The starting design was a helical minibinder of 94 residues, set against a DUF2620 domain-containing protein from the Terrabacteria group.

Target sequence: MKIAIGGMQKREMEEAVKKACPEAETIVTTDMGAVPLLKDGRADYYFGACESGGGAAISILIGLMGYGKCCTVCKNGGKPNEEEIRKYVKDGKICFGMTVSNIDGTVPVLMKVLLEQENH

Starting binder sequence: NLEEIEELIKKLFAEFFKKNKKKFEILFKLIFKNEAARKFVEKFEDKMEKLEVKLLKKYKKKDSKSFSEKTVEKQIQKFLKKEEKEMDKVLKKQ

Predicted starting complex, target first:
């Protein structure tokens, strides 16, 4: 599993991913730089955090990859919802935005769902 | 409300990237071999984040009724027009 990491707090994001799945490969890059990695199959997913919970980071992926590939899995002030994330992954989402304020709460849930999908 | 402003900002940025997709495809080829292109991308992404934070902070002020969605749209479009011009300069120097 290869994860392109963009957005804010990339080191914290990388640490959260490696803690949840030590076997995962991480590629720390810019948001724009993640696009060719995804298109070339050098990354399977994009994770990007944004301070405002909005999506300056994910908006780049939305514009270049399409709404069909992108979602926000935790907004500022919110919690990750495992069933909602399952629906996103089932629907073909590969670019995941989240608030910087809850990387540690969000990444374990997202990784659980992604690992479940790969085992089917 | 605040969530609507957040979604508007996301939509406006996403539309800009979608509209300029071919220019960005050229830029992506330059990032791997051209420091000016890489620096432009890094600065652009940083400025986008800072602008979003700034606009949301202004919206949250008690007198935010005078700070409308149209004001947000105008400021984002002005920013994106400036960045598109800078991007064109970077692409021209390749």
């Amino acid at each position: 599993m290869k994860i392109a990491i963009g957005g804010m707090q990339k080191r914290e994001m990388e640490e959260a991913v490696k803690k949840a799945c030590p076997e995962a490969e991480t590629i720390v890059t810019t948001d724009m730089g993640a696009v060719p990695l995804l298109k070339d199959g050098r990354a399977d997913y994009y994770f990007g955090a944004c301070e405002s919970g909005g999506g300056a980071a994910i908006s780049i992926l939305i514009g270049l990859m399409g709404y069909g590939k992108c979602c926000t899995v935790c907004k500022n002030g919110g919690k990750p919802n495992e069933e909602e994330i399952r629906k996103y992954v089932k629907d073909g989402k590969i670019c995941f935005g989240m608030t910087v304020s809850n990387i540690d709460g969000t990444v374990p849930v997202l990784m659980k769902v992604l690992l479940e999908q790969e085992n089917h | 409300n605040l969530e609507e402003i957040e979604e508007l900002i996301k939509k406006l940025f996403a539309e800009f990237f979608k509209k300029n997709k071919k220019k960005f495809e050229i830029l992506f080829k330059l990032i791997f071999k051209n420091e000016a292109a890489r620096k432009f991308v890094e600065k652009f992404e940083d400025k986008m984040e800072k602008l979003e934070v700034k606009l949301l902070k202004k919206y949250k002020k008690k007198d935010s009724k005078s700070f409308s969605e149209k004001t947000v749209e105008k400021q984002i479009q002005k920013f994106l027009k400036k960045e598109e011009k800078e991007m064109d300069k970077v692409l021209k120097k390749q």

Two binder helices made the interface. From the first, K10, F13, A14, F17 and K18 lay along the target surface running from A56 to L64, while F24 and F28 reached the target's M32. From the second, V41, F44 and E45 approached the target's T30 to M32 segment, and M48, E49 and E52 gathered around its A56. Nothing was measured in the laboratory: all structures and binding effects described here are computed predictions. Each design was made from, and compared with, the best one so far, called the template.

## Design 1: positions 10 and 13

The first design carried K10->S + F13->L. Binder K10 had rested against the target's S59 and I62, and F13 against its A56. Swapping in the pair left a much weaker predicted binder. S10 hydrogen-bonded to the backbone of target G55, and L13 shifted to target S59. The smaller side chains probably covered this surface less well, though the loss could not be assigned to either alone. The starting design remained the template.

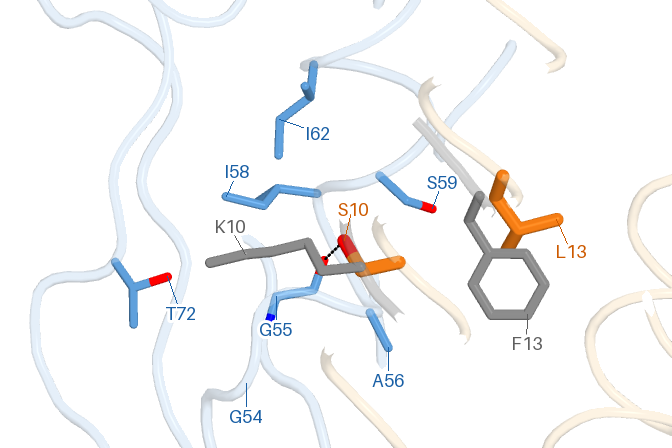
K10->S + F13->L near target G55, A56, S59 and I62, with old side chains in gray, new ones in orange and target residues in blue. These views use one predicted model apiece and draw its polar contacts as dashes; the text follows the consensus of the predictions, so the two can differ.

## Design 2: positions 13 and 49

Next came F13->L + E49->I. Binder F13 had touched target A56, while E49 had touched target M8 and A56 and hydrogen-bonded to the A57 backbone. With these included, the binder was predicted to fall far short of the template. L13 reached target A56 and S59, but I49 kept only M8. Isoleucine has no side-chain group for hydrogen bonding, which may have added to any cost of removing the aromatic ring. Neither substitution was kept.

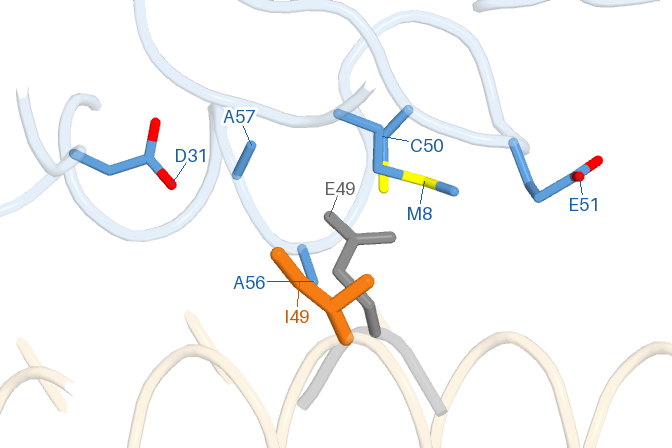
E49->I beside target M8, A56 and A57.

## Design 3: positions 18 and 21

In K18->H + K21->R, the first lysine had lain against target G63, and the second against target L64, close to the like charge of target K39. The predicted affinity came out ahead of the template's. H18 stayed on G63, whereas R21 only grazed L64. Arginine is also positive, but it no longer sat close to K39, so eased repulsion may have contributed. This design became the template.

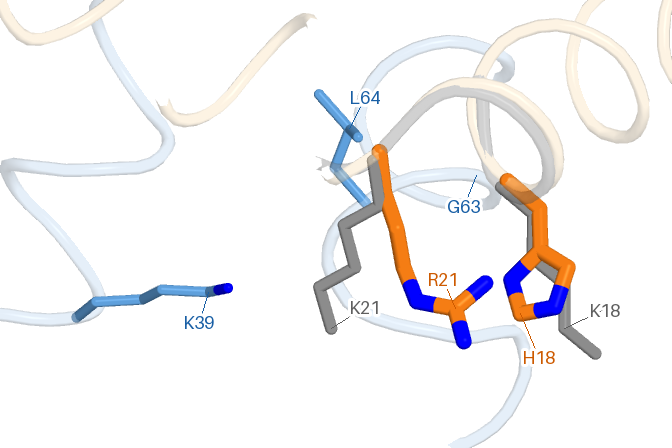
K18->H + K21->R with target K39, G63 and L64.

## Design 4: positions 49 and 52

This design combined E49->I + E52->H. In the template, binder E49 met target M8, C50 and the A57 backbone. Binder E52 lay over target G55 and A56, hydrogen-bonding to S52 and the A56 backbone. The pair made the modelled interaction far weaker. I49 barely reached A56, and H52 kept the backbone bond but lost the one to S52. A second large loss involving I49 suggested that this site suited glutamate better, although the substitution was never tested alone. The template was unchanged.

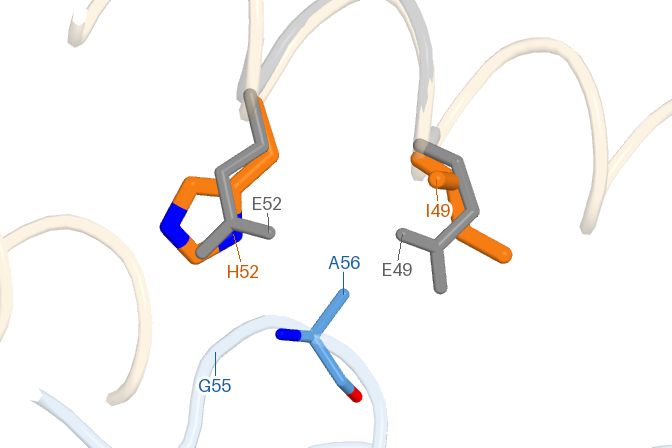
E49->I + E52->H near target G55 and A56, with the old binder laid onto the new pose.

## Design 5: positions 17 and 45

F17->Y + E45->R altered two well-connected residues. Binder F17 had contacted target M32, I60, G63 and L64. Binder E45 had touched the target's T30 to M32 segment and I60, hydrogen-bonding to the backbone of D31 and M32. Predicted affinity fell steeply, and the binder could not be placed with confidence, so no new contacts could be read. Arginine might seem a natural partner for target D31, but it cannot replace a carboxylate as an acceptor for backbone amides. Tyrosine may also have brought a hydroxyl into a nonpolar site. Both were discarded.

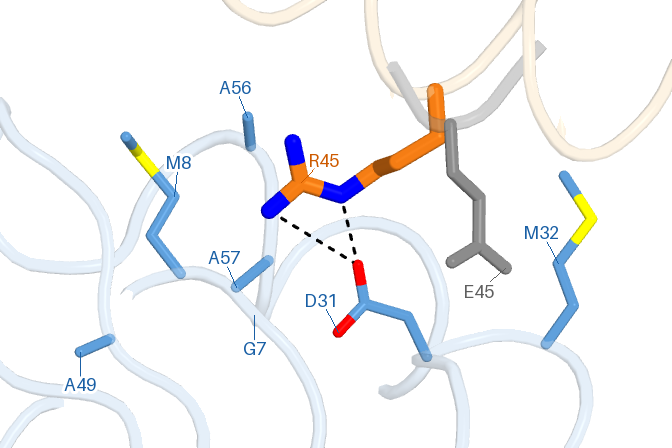
E45->R with target M8, D31, M32 and A56.

## Design 6: positions 45 and 56

E45->N + L56->V again changed the glutamate held against the backbone of target D31 and M32, along with a leucine that only brushed target E51 and S52. Computationally, this binder compared very unfavorably with the template. N45 retained the backbone bonds and added one to D31, but no longer packed against M32 or I60. V56 remained marginal. Hydrogen bonding alone therefore seemed insufficient at position 45, where glutamate's reach or charge may also have mattered. The design was set aside.

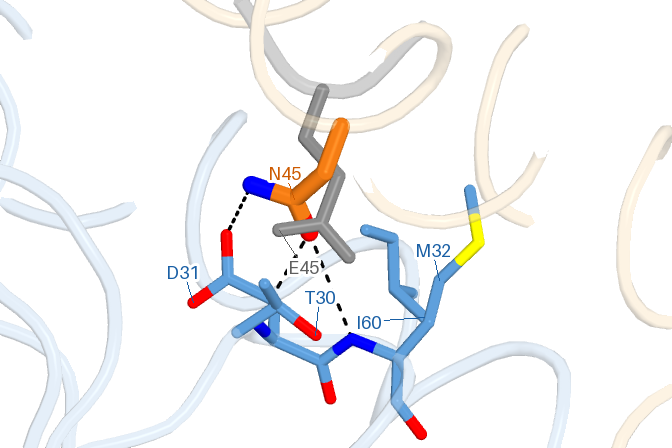
E45->N beside target T30, D31, M32 and I60.

## Design 7: positions 7 and 41

Before E7->L + V41->A, binder E7 formed a salt bridge with target K75, and V41 sat against target T30 and M32. The exchange left a weaker predicted binder. L7 found no lasting contact, and A41 scarcely reached M32. Either the missing charge pair or the reduced nonpolar contact could account for the decline, and the template stood.

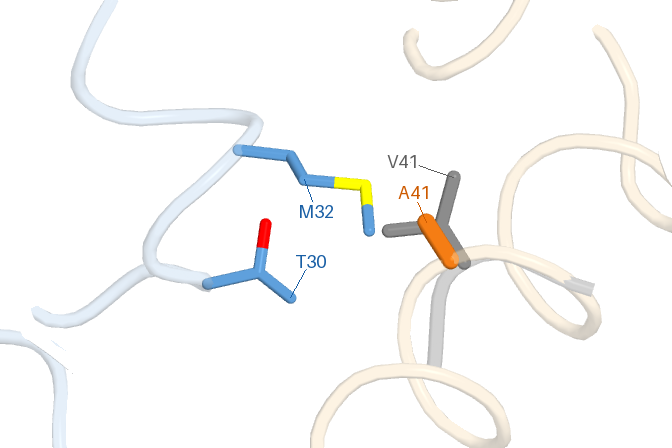
V41->A near target T30 and M32.

## Design 8: positions 6 and 48

The next pair was E6->M + M48->E. Binder E6 had touched target S52, and M48 had covered target A56 and I60. With both present, the binder was expected to underperform the template by a wide margin. The new residues had the same neighbors as the old, although binder F13 lost target A56. The likeliest cost was placing a carboxylate against nonpolar side chains, which offer nothing to replace the water it sheds. Neither change was adopted.

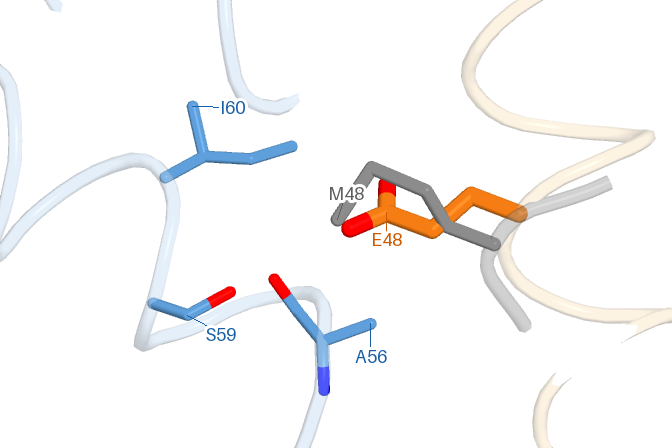
M48->E with target A56, S59 and I60.

## Design 9: positions 28 and 48

F28->I + M48->L replaced a ring that spanned target M32, V35, P36 and L64, and the methionine over target A56 and I60. In predicted affinity, the variant came out ahead. I28 retained M32 and P36, L48 retained I60, and binder F13 gained target S59. The substituted residues touched less of the target than before, so the extent of contact did not explain the gain; compact aliphatic groups may simply have fitted better. This design became the template.

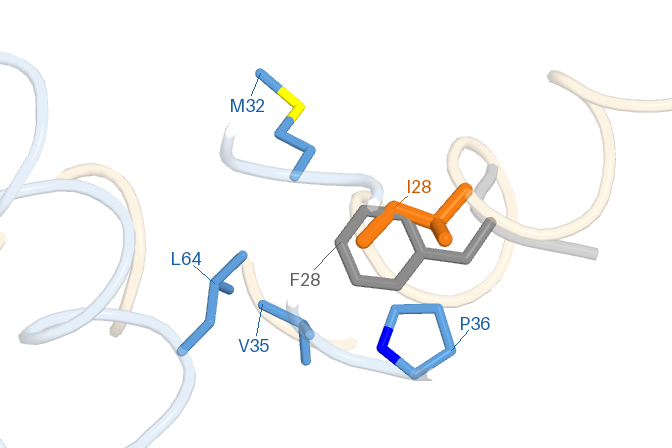
F28->I beside target M32, V35, P36 and L64.

## Design 10: positions 14 and 52

A14->T + E52->F enlarged an alanine facing target S59 and I62, and replaced the glutamate bonded to target S52 and the A56 backbone. Relative to the template, the predicted interaction was weaker. T14 met target I62 and Y67, while F52 spread over target G54, G55 and A56 without hydrogen bonds. Binder H18 also lost target G63, suggesting that added bulk had disturbed the seating of the first helix. The pair was dropped.

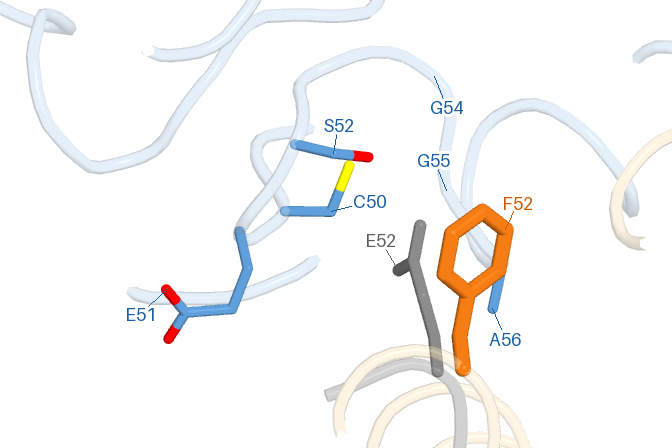
E52->F near target S52, G54, G55 and A56.

## Design 11: positions 10 and 17

At the time of K10->M + F17->I, binder K10 touched target G54 and I62 and made a backbone hydrogen bond with S59. Binder F17 still contacted target M32, I60, G63 and L64. With these substitutions, predicted affinity climbed. M10 reproduced the lysine's contacts, I17 gave up only M32, and binder H18 gained a hydrogen bond to the target's G63 backbone. Methionine plausibly supplied lysine's reach without its charge, and the smaller isoleucine may have let the helix settle. Both passed into the new template.

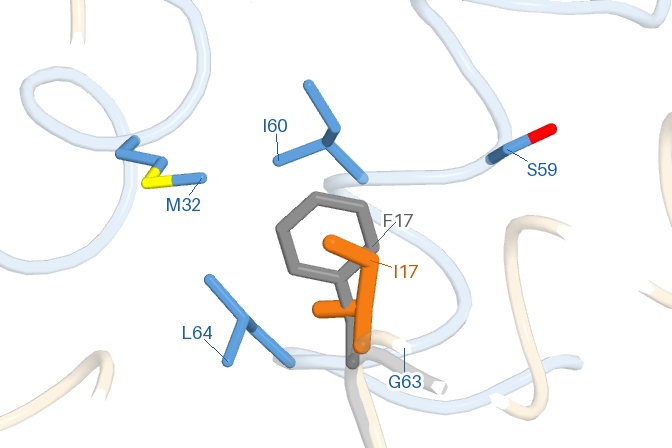
F17->I with target M32, I60, G63 and L64.

## Design 12: positions 3 and 13

E3->Q + F13->Q changed a salt-bridge partner of target K75 and the ring lying on target A56 and S59. The computed binding compared unfavorably with the template's. Q3 made no persistent contact, while Q13 stayed on A56 and hydrogen-bonded to S59. Binder E52 lost its bond to the target's A56 backbone. The new polar contact apparently did not repay the loss of the charge pair and aromatic surface, and the template was retained.

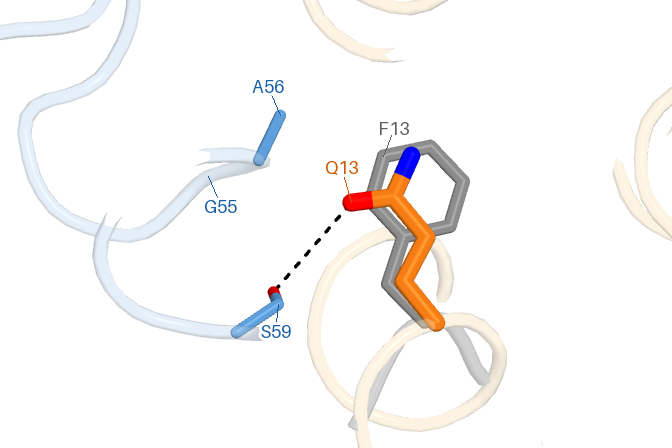
F13->Q beside target G55, A56 and S59.

## Design 13: positions 10 and 42

In M10->I + E42->H, the methionine had reached target G54, S59 and I62, whereas the glutamate had only skimmed target T30. The swap left an about equally good predicted binder. I10 settled against target G55 and S59, and H42 made fuller contact with T30. Position 10 thus seemed able to accept another nonpolar shape. With no clear gain, the template stayed.

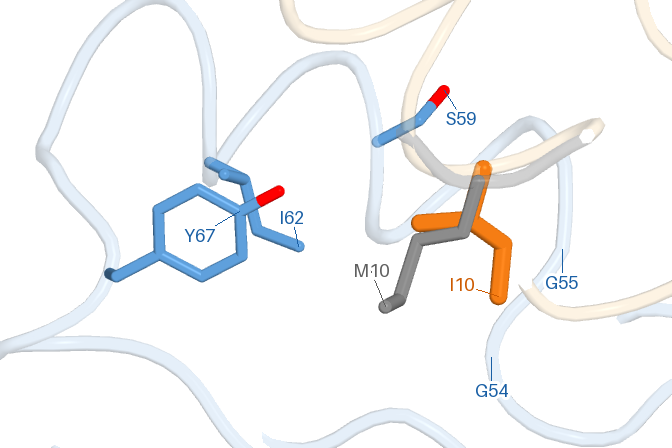
M10->I near target G54, G55, S59 and I62.

## Design 14: positions 10 and 52

M10->L + E52->L put leucine in place of both the methionine touching target G54, S59 and I62 and the glutamate bonded to target S52 and A56. Carrying these, the binder was predicted to trail the template. L10 contacted target G54, G55 and S59, and L52 contacted target S52 and G55 without hydrogen bonding. Binder E49 moved off target A56. The leucines, both beside the same glycine-rich loop, may have fitted it poorly. They were not carried forward.

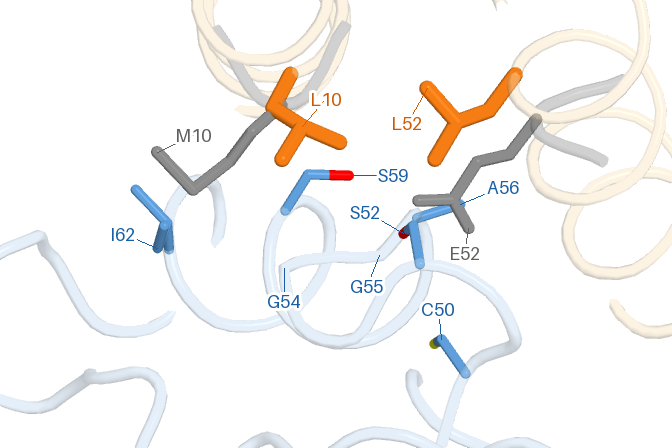
M10->L + E52->L with target S52, G54, G55, S59 and I62.

## Design 15: positions 31 and 64

I31->E + S64->G involved an isoleucine at the fringe of target T30 and G33, and a loop serine with no stable target contact. Predicted affinity came out about even with the template's. E31 hydrogen-bonded to target T30, and the new glycine remained uninvolved. A bond at the rim must compete with water, which may explain why it brought no evident benefit. The template did not change.

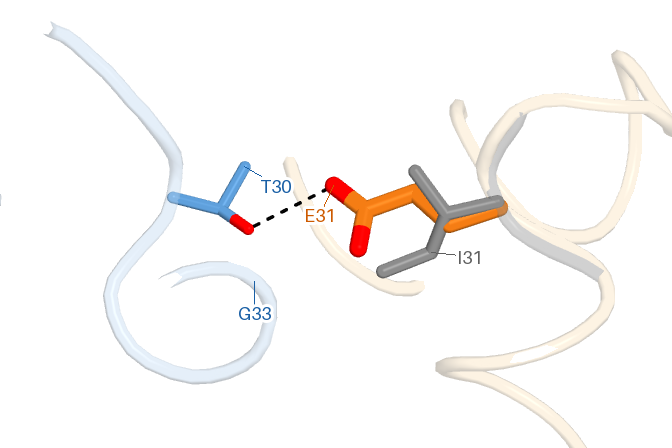
I31->E beside target T30 and G33.

## Design 16: positions 6 and 52

E6->A + E52->A shortened two glutamates. Both had contacted target S52, and binder E52 had also touched target G55 and bonded to the A56 backbone. The modelled interaction was neither clearly stronger nor weaker. Both alanines barely met the target, while binder M10 picked up target G55. The hydrogen bonds of E52 therefore appeared dispensable, and any harm from histidine, phenylalanine or leucine there more likely reflected shape. The template was kept.

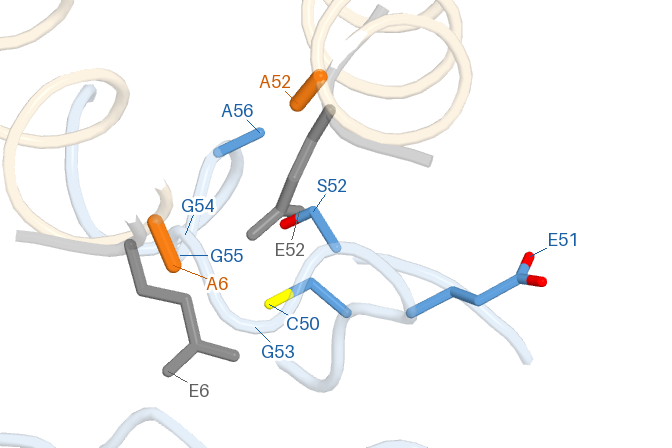
E6->A + E52->A near target S52, G55 and A56.

## Design 17: positions 63 and 87

D63->G + M87->I changed residues in a binder loop and the third helix, neither in steady contact with the target. Predicted affinity was essentially preserved. The replacements also stayed out of the interface, which probably explained the lack of effect. Neither entered the template.

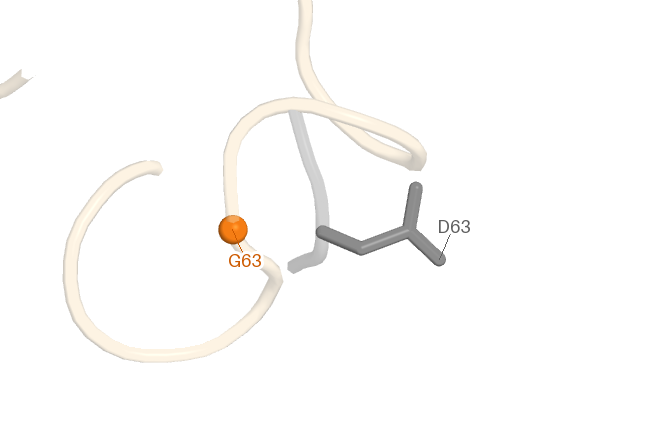
D63->G, with no target residue close enough to be drawn.

## Design 18: positions 13 and 28

Before F13->I + I28->L, the ring covered target A56 and S59, and the isoleucine met target M32 and P36. Computationally, the variant bound less favorably than the template. I13 kept only S59, while L28 added target V35. Binder A14 lost target S59, and H18 lost target G63. Every design lacking F13 had now fared worse, suggesting that the ring helped seat the first helix, though it always changed alongside another residue. The pair was rejected.

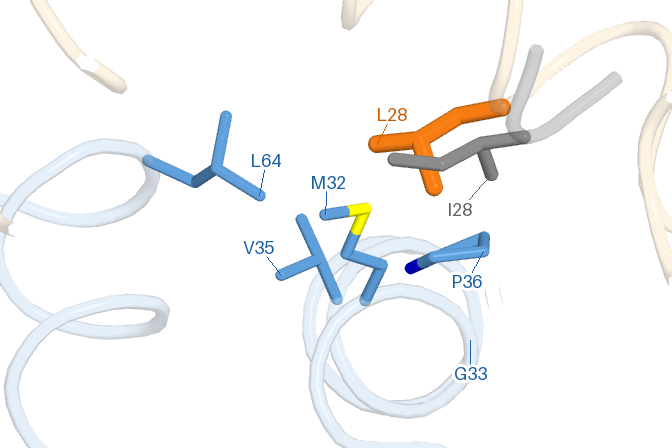
I28->L with target M32, V35 and P36.

## Design 19: positions 10 and 11

M10->I + K11->S replaced the methionine against target G54, S59 and I62, and a lysine that just reached target Y67. The substitutions left a binder predicted to match the template closely. I10 again lay against target G55 and S59, and S11 remained peripheral. The result supported isoleucine as a workable alternative at position 10, but the template stood.

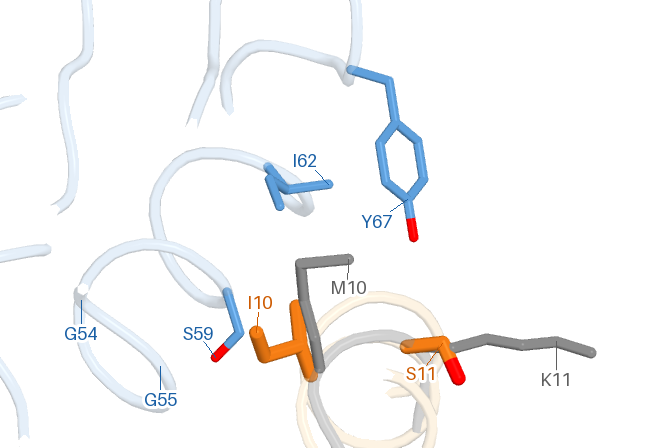
M10->I + K11->S near target G55, S59, I62 and Y67.

## The resulting binder

The best design overall was Design 11, which had accumulated K10->M + F17->I + K18->H + K21->R + F28->I + M48->L. It was predicted to bind far better than the starting design, with a confidently modelled interface.

Final binder sequence: NLEEIEELIMKLFAEFIHKNRKKFEILIKLIFKNEAARKFVEKFEDKLEKLEVKLLKKYKKKDSKSFSEKTVEKQIQKFLKKEEKEMDKVLKKQ

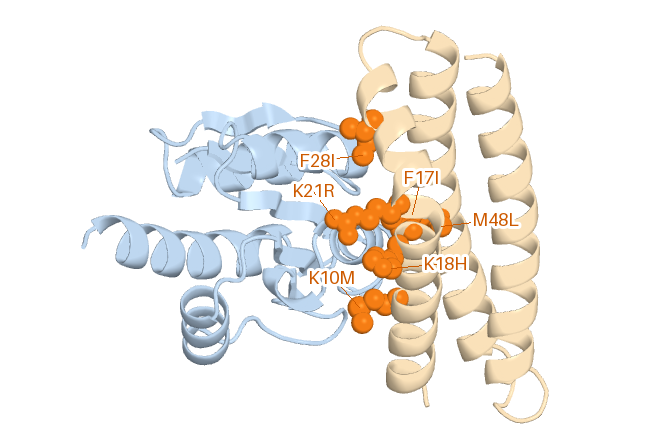
The whole final complex, with the target in pale blue, the binder in pale orange and side chains that differ from the start as orange spheres.

## What the predictions favored

Because substitutions came in pairs, the preferences at single positions were inferences. The predictions favored nonpolar coverage of the target's M32 and its A56 to L64 surface. That meant methionine or isoleucine at binder position 10, phenylalanine at 13, and compact aliphatic residues at 17, 28 and 48, supported by F24, V41 and F44. Small A14 suited the close approach to target S59 and I62, and H18 with R21 suited the edge near target G63 and L64.

Among polar residues, the predictions favored keeping binder E45 against the backbone of target D31 and M32, despite the nearby like charge, and E49 beside target M8 and A56. Binder E3 and E7 also appeared worth keeping as partners for target K75. Position 52 accepted glutamate or alanine, while positions 6, 11, 31 and 42 seemed tolerant.

The changes to avoid, on these predictions, were a charge at 48, arginine or asparagine at 45, isoleucine at 49, rings or leucine at 52, serine at 10, alanine at 41, and loss of the aromatic ring at 13.